# Mutations at the interface of a minibinder and a universal stress protein

The target was a universal stress protein from Microbacteriaceae.

Target sequence: MTEHTPTDPRRVILVGVEGSRPDTVLQQAGELARDLGCELVCAHVDLGRYTVEENPDGSVHSLPLDPDLPELDEDSFDPKLAAQIERVLAPTGVSWSVRALAGEPARALAHLANTLNARMIIVGTHEASLRRGMREFFRSSVAVHLAHRQNRPVLVIPLSPVTDGGALPWE

Starting binder sequence: HYIYNGVLMSPEDLADLRLVNLFSRLEELYVEYAKTGDEEVYKEIMKVLKQIAIIMVRKADAQ

Predicted structure:
Amino acid sequence: MTEHTPTDPRRVILVGVEGSRPDTVLQQAGELARDLGCELVCAHVDLGRYTVEENPDGSVHSLPLDPDLPELDEDSFDPKLAAQIERVLAPTGVSWSVRALAGEPARALAHLANTLNARMIIVGTHEASLRRGMREFFRSSVAVHLAHRQNRPVLVIPLSPVTDGGALPWE
Amino acid sequence: HYIYNGVLMSPEDLADLRLVNLFSRLEELYVEYAKTGDEEVYKEIMKVLKQIAIIMVRKADAQ
């Protein structure tokens, strides 16, 4: 008797990456995904753009919100950020890919997580939020909005003390 | 669903003693890290977060 083996659904963990300090979140997310046998999808959400069309892989075609900015077609991932992701993730051995998104981060991440049937969504938060108190830390707008928009687990990784100290774009 | 200590979870997860114990430990660690900024406390936070994540993903896979 010949068995037909169906194509296995992918095991995906989705991580939202911030362009200025991705290393800590990426390192932890990569190790977790590898240990769970998941591939890691790294999404960057451009707050200054809005989605006009979705590609089949879940990345988006976007335009600037500011009408005075050049109308660049931005369905490609920033190559500088992609190179940084590769440097962090290559030692982990995880299978990974990137997605360029636009608009409000929680909405964009929730939608992509649904498209990919992600097992989990990972986001980072700034260390300064931890110092203001644990209740304030866990009330970050991305995490709260994700809780209202989807049902998958959301893991919030506190950023380690690192070099530039800047706030995340969605905080 | 609820966000508890950086993890979005269902009411069924709140009844899981493994998760409740890990969340309690995590809460203690976050308070300590907020006071001290101690790198070793941060490393322990990451260990606990990964343990929680593994449990939650494996529960989803078992269903």
């Amino acid at each position: 008797m010949t068995e037909h083996t169906p194509t296995d659904p992918r095991r995906v963990i989705l991580v939202g990456v911030e362009g200025s300090r991705p290393d800590t979140v990426l390192q932890q997310a990569g190790e977790l995904a590898r240990d769970l046998g998941c591939e890691l999808v790294c999404a960057h959400v451009d707050l200054g753009r809005y989605t006009v069309e979705e590609n089949p892989d879940g990345s988006v075609h976007s335009l600037p919100l500011d009408p005075d900015l050049p109308e660049l077609d931005e369905d490609s991932f920033d190559p500088k950020l992609a190179a940084q992701i590769e440097r962090v993730l290559a030692p982990t051995g995880v299978s990974w890919s990137v997605r360029a998104l636009a608009g409000e981060p929680a909405r964009a991440l929730a939608h992509l997580a649904n498209t990919l049937n992600a097992r989990m969504i990972i986001v980072g938060t700034h260390e300064a939020s931890l110092r203001r108190g644990m209740r304030e830390f866990f009330r970050s707008s991305v995490a709260v909005h994700l809780a209202h928009r989807q049902n998958r687990p959301v893991l919030v990784i506190p950023l380690s003390p690192v070099t530039d100290g800047g706030a995340l774009p969605w905080e | 669903h609820y966000i508890y200590n950086g993890v979005l979870m269902s009411p069924e997860d709140l009844a899981d003693l493994r998760l409740v114990n890990l969340f309690s430990r995590l809460e203690e660690l976050y308070v300590e890290y907020a006071k001290t900024g101690d790198e070793e406390v941060y490393k322990e936070i990451m260990k606990v977060l990964k343990q929680i994540a593994i449990i939650m993903v494996r529960k989803a896979d078992a269903q």

All structures and binding outcomes described here were predicted by computation, and none was measured.

## The binder's helical face

For the first variant, Y30E+V31L+Y42D, predicted binding was greatly weakened relative to the starting design, which served as the initial template. No reliable complex emerged. Binder Tyr30, in helix 2, had rested on target Leu130, Met134 and Phe138, while binder Tyr42, in helix 3, lay against target residues 158–160 and hydrogen-bonded to the Pro158 backbone. Acidic side chains were probably poor substitutes for these rings. Binder Val31 had no consistent contact.

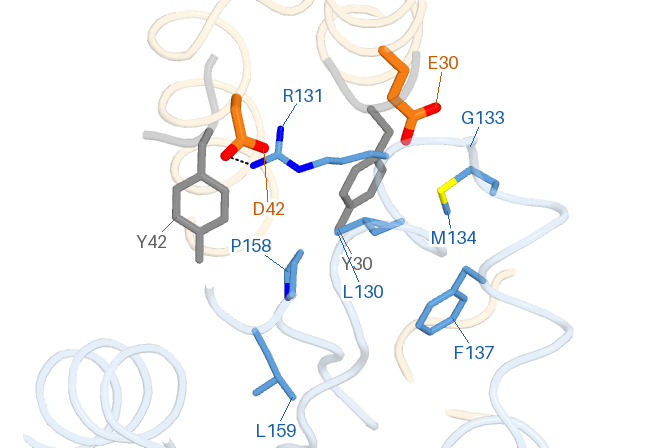
Y30E and Y42D near target Met134, Phe137 and Pro158, with old side chains in gray, new ones in orange and target residues in blue. Only one of the repeated predictions is pictured each time, with dashes for its possible hydrogen bonds; the text goes by what most predictions agree on, which may be fewer bonds.

In the model, Y30F+E39F+M46Y+A53D appeared to compromise binding severely, leaving the binder's placement uncertain. Binder Ala53 had faced target Leu32 and Met120, where an aspartate would probably bury a charge. Tyrosine may also have crowded the site of binder Met46, against target Gln28, Ile157 and Pro158. The other mutations removed the Tyr30 hydroxyl and replaced the peripheral Glu39.

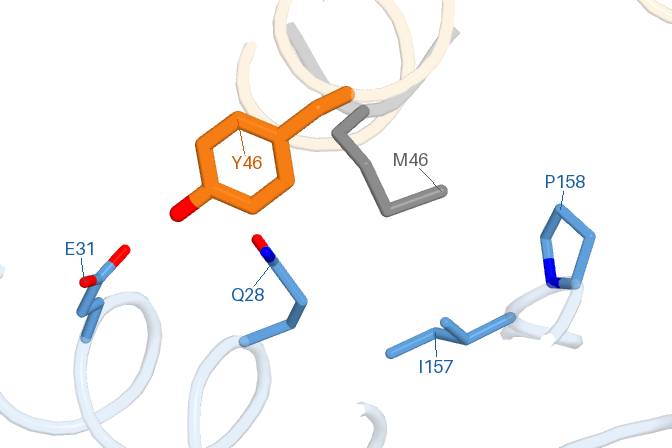
M46Y beside target Gln28, Ile157 and Pro158, with the variant superimposed on the earlier pose.

With K50A+D61N, predicted binding fell steeply, and no dependable pose was found. Binder Lys50 had formed a salt bridge with target Glu31, a hydrogen bond with Gln28 and a contact with Leu32. Binder Asp61 had paired with target Arg11 and Arg119. Neutralizing both residues suggested that at least one of these charge pairings mattered.

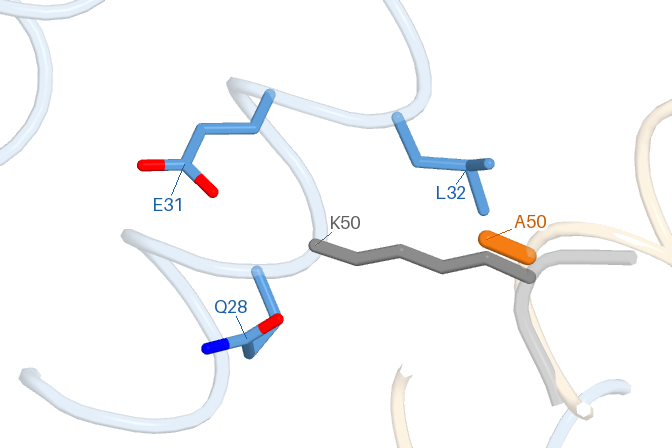
K50A beside target Gln28, Glu31 and Leu32.

## The binder's strands and neighboring helices

The binder was next changed by I3M+L8V+M46L. What followed was a predicted enhancement of binding, and this variant became the template. In strand 1, binder Met3 reached target Phe138 and Val144 as well as Ala143, which isoleucine had already touched. In strand 2, binder Val8 retained the packing on target Ala147 and Val154 and the backbone hydrogen bond to Val154. Binder Leu46 touched only target Gln28, and Lys50 lost its Gln28 hydrogen bond and Leu32 contact, but binder Glu39 and Tyr42 gained hydrogen bonds to target Ser160. Methionine's longer reach was one plausible contributor.

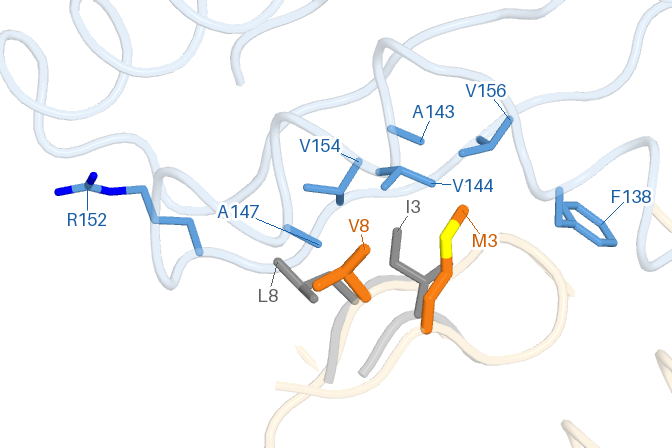
L8V and I3M among target Phe138, Ala143, Val144, Ala147 and Val154.

For G6I+V8I+A34F+L46M, computed binding was much weaker than the template's, with no trustworthy pose. Binder Gly6 had made a backbone hydrogen bond to target Val156, and a branched side chain may have obstructed that close approach. The other mutations enlarged the binder's strand residue Val8 and its peripheral Ala34, and restored the original Met46.

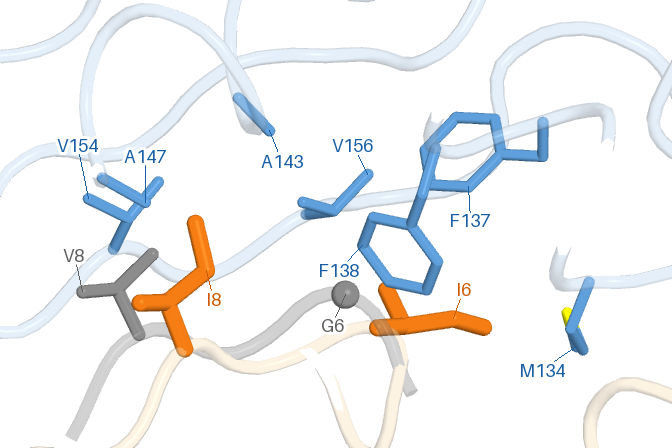
V8I and G6I near target Phe138, Ala147, Val154 and Val156.

E27F+I45V+A53S+R58E appeared to cut predicted binding drastically, and the complex could not be modelled with confidence. Serine put a hydroxyl at binder position 53, facing the nonpolar target residues Leu32 and Met120. Binder Glu27 had leaned on target Met134, whereas Ile45 and Arg58 only grazed the target. The last became acidic near target Asp35, a possible source of repulsion.

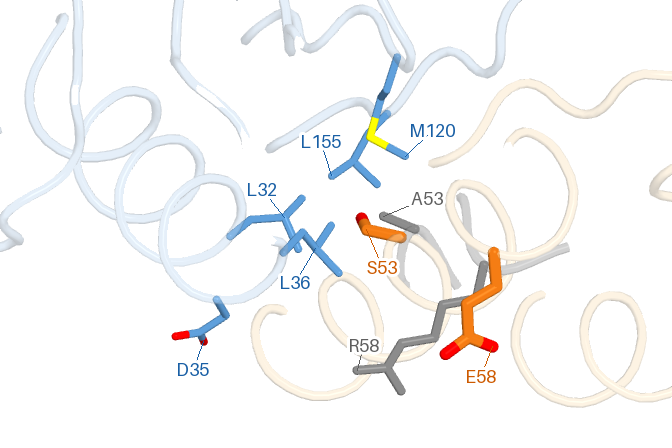
A53S and R58E near target Leu32, Asp35, Leu36 and Met120.

## The loop at binder position 5 and the end of helix 3

With N5I+P11E+A34L+K35P, predicted binding went up, and these mutations were carried forward in a new template. Binder Asn5 had touched target Phe138; isoleucine also reached Met134, placing a hydrocarbon side chain on two hydrophobic residues. Binder positions 11, 34 and 35 made little or no contact before or after. The gain came even though binder Tyr30 lost its packing on target Leu130 and Phe138.

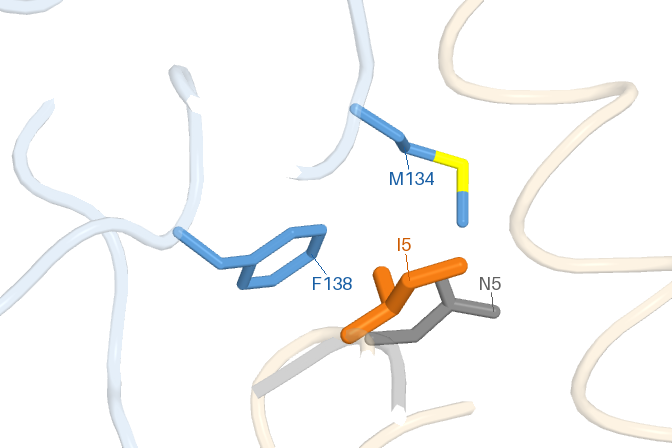
N5I beside target Met134 and Phe138.

The template was then changed by I5N+S10T, and the computed result was impaired binding. The restored binder Asn5 touched target Phe137 and Phe138 and hydrogen-bonded to their backbone, but gave up Met134. Since binder position 10 had no lasting contact in either form, hydrophobic packing at position 5 seemed more valuable than the added hydrogen bonds.

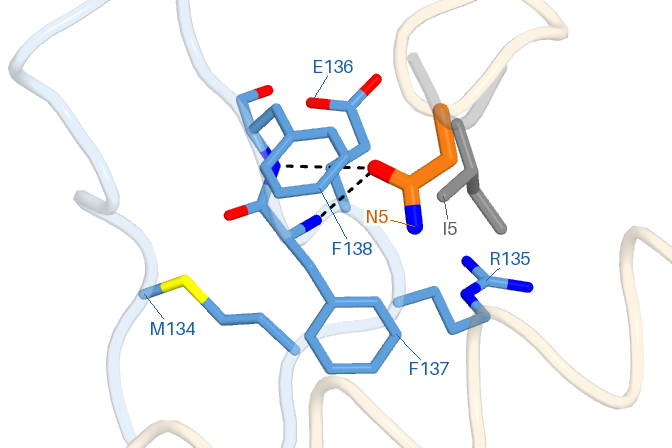
I5N beside target Met134, Phe137 and Phe138.

For M56A+D61E, predicted binding improved, and the variant replaced the template. Both mutations lay in helix 3. Binder Ala56 still touched target Pro153, and binder Glu61 kept the salt bridges to target Arg11 and Arg119. The longer acid may have met the arginines more comfortably, but the unchanged contacts did not explain the gain.

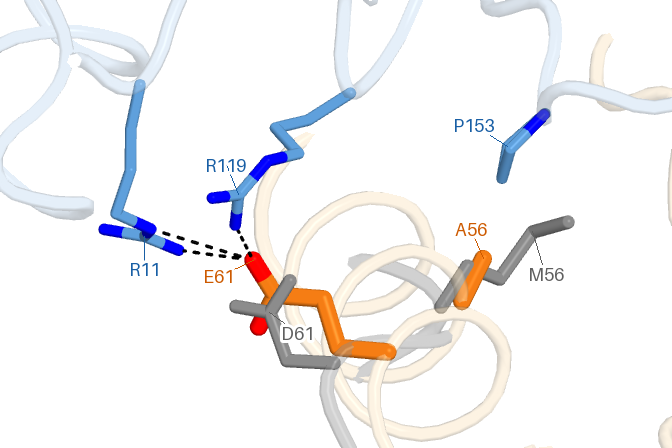
D61E and M56A near target Arg11, Arg119 and Pro153.

## The target's strand edge and basic patch

According to the calculation, M3I+V8E+A53I+E61K badly compromised binding, yielding no credible pose. Binder Glu8 brought charge to the site on target Ala147 and Val154, and binder Lys61 reversed the charge facing the two target arginines. Isoleucine also shortened the reach of binder position 3 and added bulk at 53, against target Leu32, Met120 and Leu155. Any of these could have contributed.

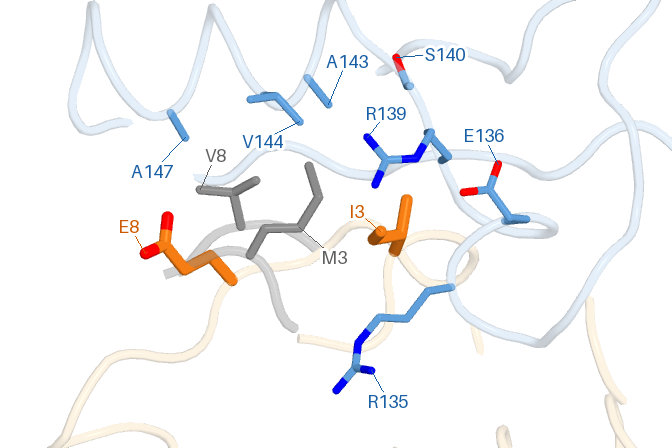
V8E and M3I near target Ala143, Val144 and Ala147, with the variant overlaid on the earlier pose.

With Y4K+I5N+A56M, expected binding dropped sharply. Binder Asn5 again lost target Met134 while retaining Phe138, and binder Lys50 lost its packing on target Leu32. Binder Met56 still touched target Pro153, and position 4 made no stable contact. The direction agreed with the earlier reversal at position 5, although these modest changes did not account for the size of the loss.

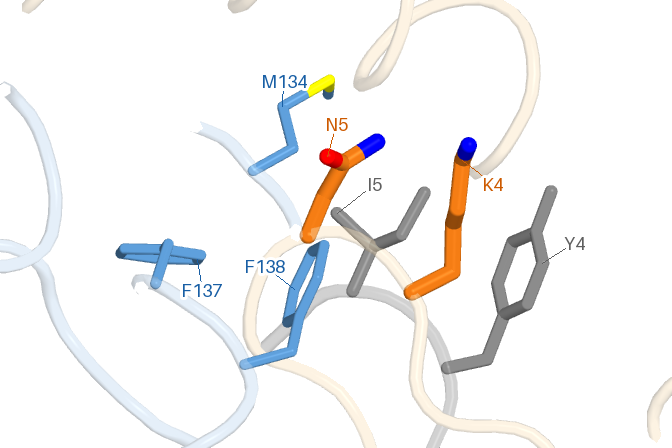
I5N and Y4K near target Met134, Phe137 and Phe138.

The mutations L34P+Y42H+E61K were followed by a large predicted impairment. Binder His42 preserved the hydrogen bond to the target Pro158 backbone and the Ser160 contact, but no longer packed on Phe137 or Pro158. Binder Lys61 exchanged two salt bridges for a like charge near target Arg11, and Lys50 again lost target Leu32. Proline at the binder's marginal position 34 may also have disturbed helix 2.

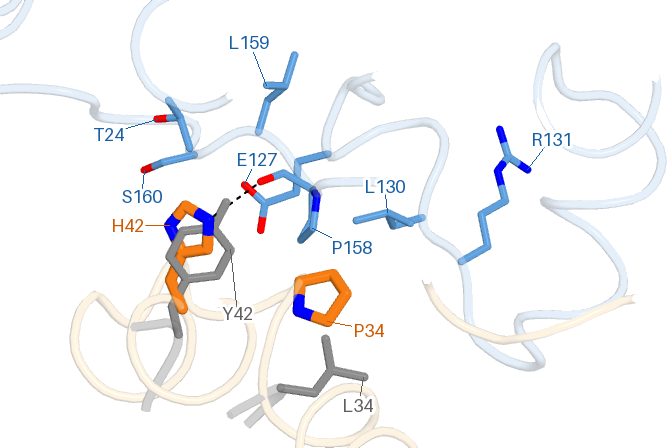
Y42H and L34P near target Leu130, Arg131, Pro158 and Ser160.

For H1Q+G6I+Y42I, modelled binding was far weaker than the template's, and the pose was unresolved. Binder His1 had hydrogen-bonded to both the side chain and backbone of target Asn151. Isoleucine again replaced binder Gly6 at the backbone pairing with target Val156, and at binder position 42 it lacked a side-chain donor for the target Pro158 backbone.

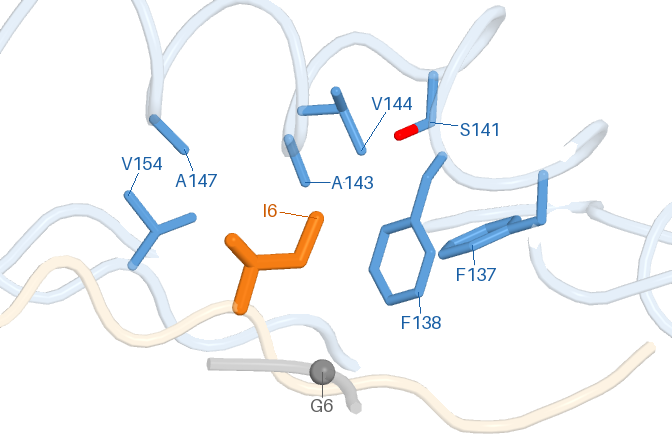
G6I near target Phe137, Phe138, Ala143 and Val154.

## The hydrophobic surfaces under helices 2 and 3

V8R+L34E+A53G+I54A appeared to undermine computed binding severely, with no convincing complex. Binder Arg8, like glutamate before it, brought charge to the nonpolar site on target Ala147 and Val154. Trimming binder Ala53 and Ile54 presumably reduced coverage of target Leu32, Leu36, Met120 and Leu155, and glycine may have loosened the helix. Binder Leu34 had only brushed target Trp170.

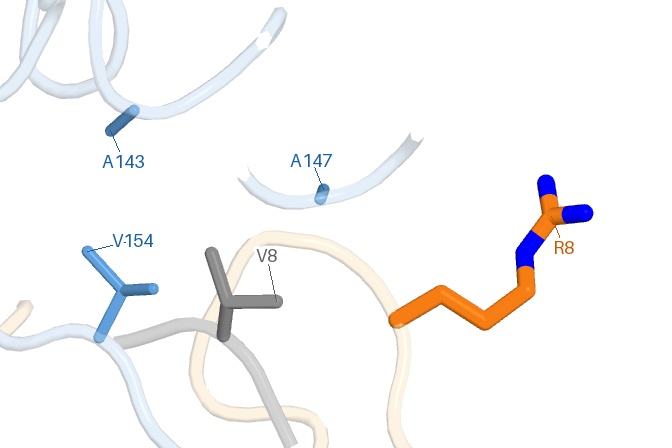
V8R beside target Ala143, Ala147 and Val154, with the variant placed on the earlier pose.

With I45V+A53F, predicted binding went down markedly. Binder Phe53 kept target Met120 and Leu155 and reached Pro153 and Val154, but left Leu32. The pose shifted, costing binder His1 contacts with target Asn151 and binder Met3 its packing on target Ala143, despite a new salt bridge from binder Glu27 to target Arg132. Because binder Ile45 had been only a marginal contact, the likelier cause was a ring too large for the alanine's site.

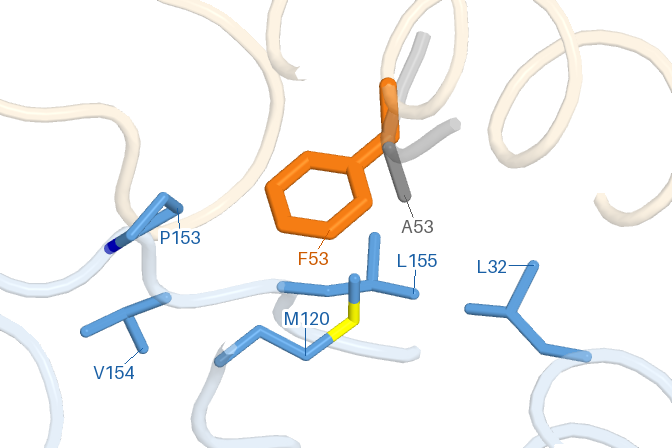
A53F among target Leu32, Met120, Pro153, Val154 and Leu155.

The binder was also changed by E27L+Y30N+I45M+R58W. A major predicted impairment followed, and no pose could be trusted. Binder Tyr30 had packed on target Gly133, Met134 and Phe137 and hydrogen-bonded to the backbone of the first two, a reach that asparagine probably could not match. Binder Glu27 had also touched target Met134, while Ile45 and Arg58 lay at the fringe.

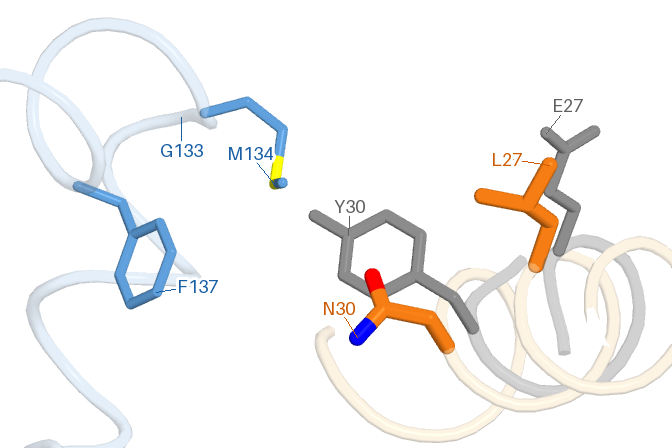
Y30N and E27L near target Gly133, Met134 and Phe137.

For Y30W+L46I+I54W, computed binding was greatly weakened relative to the template. Binder Trp30 lay on target Leu130 and Pro158, abandoning the tyrosine's contacts and hydrogen bonds. Binder Ile46 lost target Pro158, Trp54 lost target Leu32, and binder Ala53 and Val57 lost target Leu155 and Met120, respectively. The larger rings seemed to have unseated the helices.

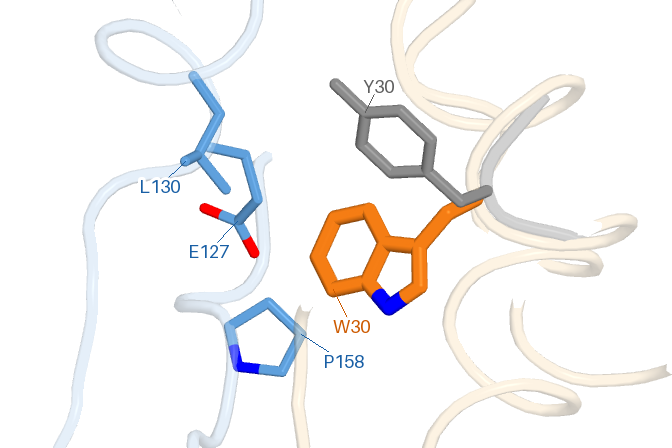
Y30W near target Glu127, Leu130 and Pro158, with the old binder superimposed on the new pose.

## The interface as a whole

The best design was the template carrying I3M+N5I+L8V+P11E+A34L+K35P+M46L+M56A+D61E. It had a confidently modelled interface and was predicted to bind far better than the starting design.

Final binder sequence: HYMYIGVVMSEEDLADLRLVNLFSRLEELYVEYLPTGDEEVYKEILKVLKQIAIIAVRKAEAQ

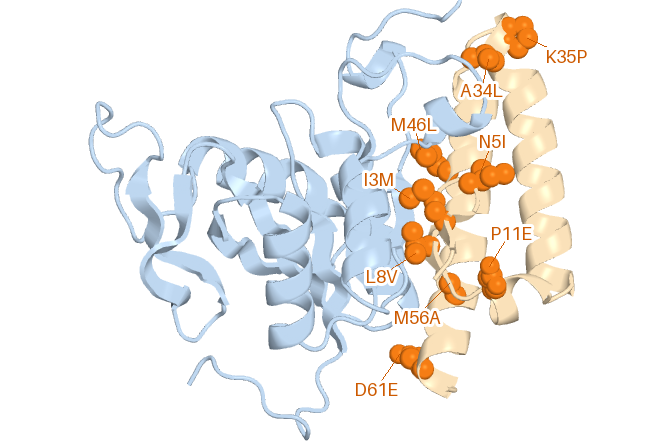
The final complex, with the target in pale blue, the binder in pale orange and side chains that differ from the start as orange spheres.

Because every variant combined mutations, the preferences of single positions remained inferences. Along the target's strand edge, the predictions favored binder Gly6 and a nonpolar Val8, pairing through their backbones with target Val156 and Val154. Nearby they favored hydrophobic residues, with binder Met3 on target Ala143 and Val144 and binder Ile5 on target Met134 and Phe138, while binder His1 supplied hydrogen bonds to target Asn151.

On the helices, the predictions favored tyrosines at binder positions 30 and 42, each combining packing with hydrogen bonding to the target backbone. They favored a small Ala53 among the aliphatic Leu46, Leu49, Ile54 and Val57, covering target Leu32, Leu36, Met120, Leu155 and Pro158, with alanine sufficient at 56. The preferred charges were binder Lys50 opposite target Glu31 and an acid at binder position 61 opposite target Arg11 and Arg119. The computed outcomes argued against bulk at binder positions 6, 53 and 54, charge at 8, polarity at 5 or 53, replacement of either interface tyrosine, and a positive charge at 61.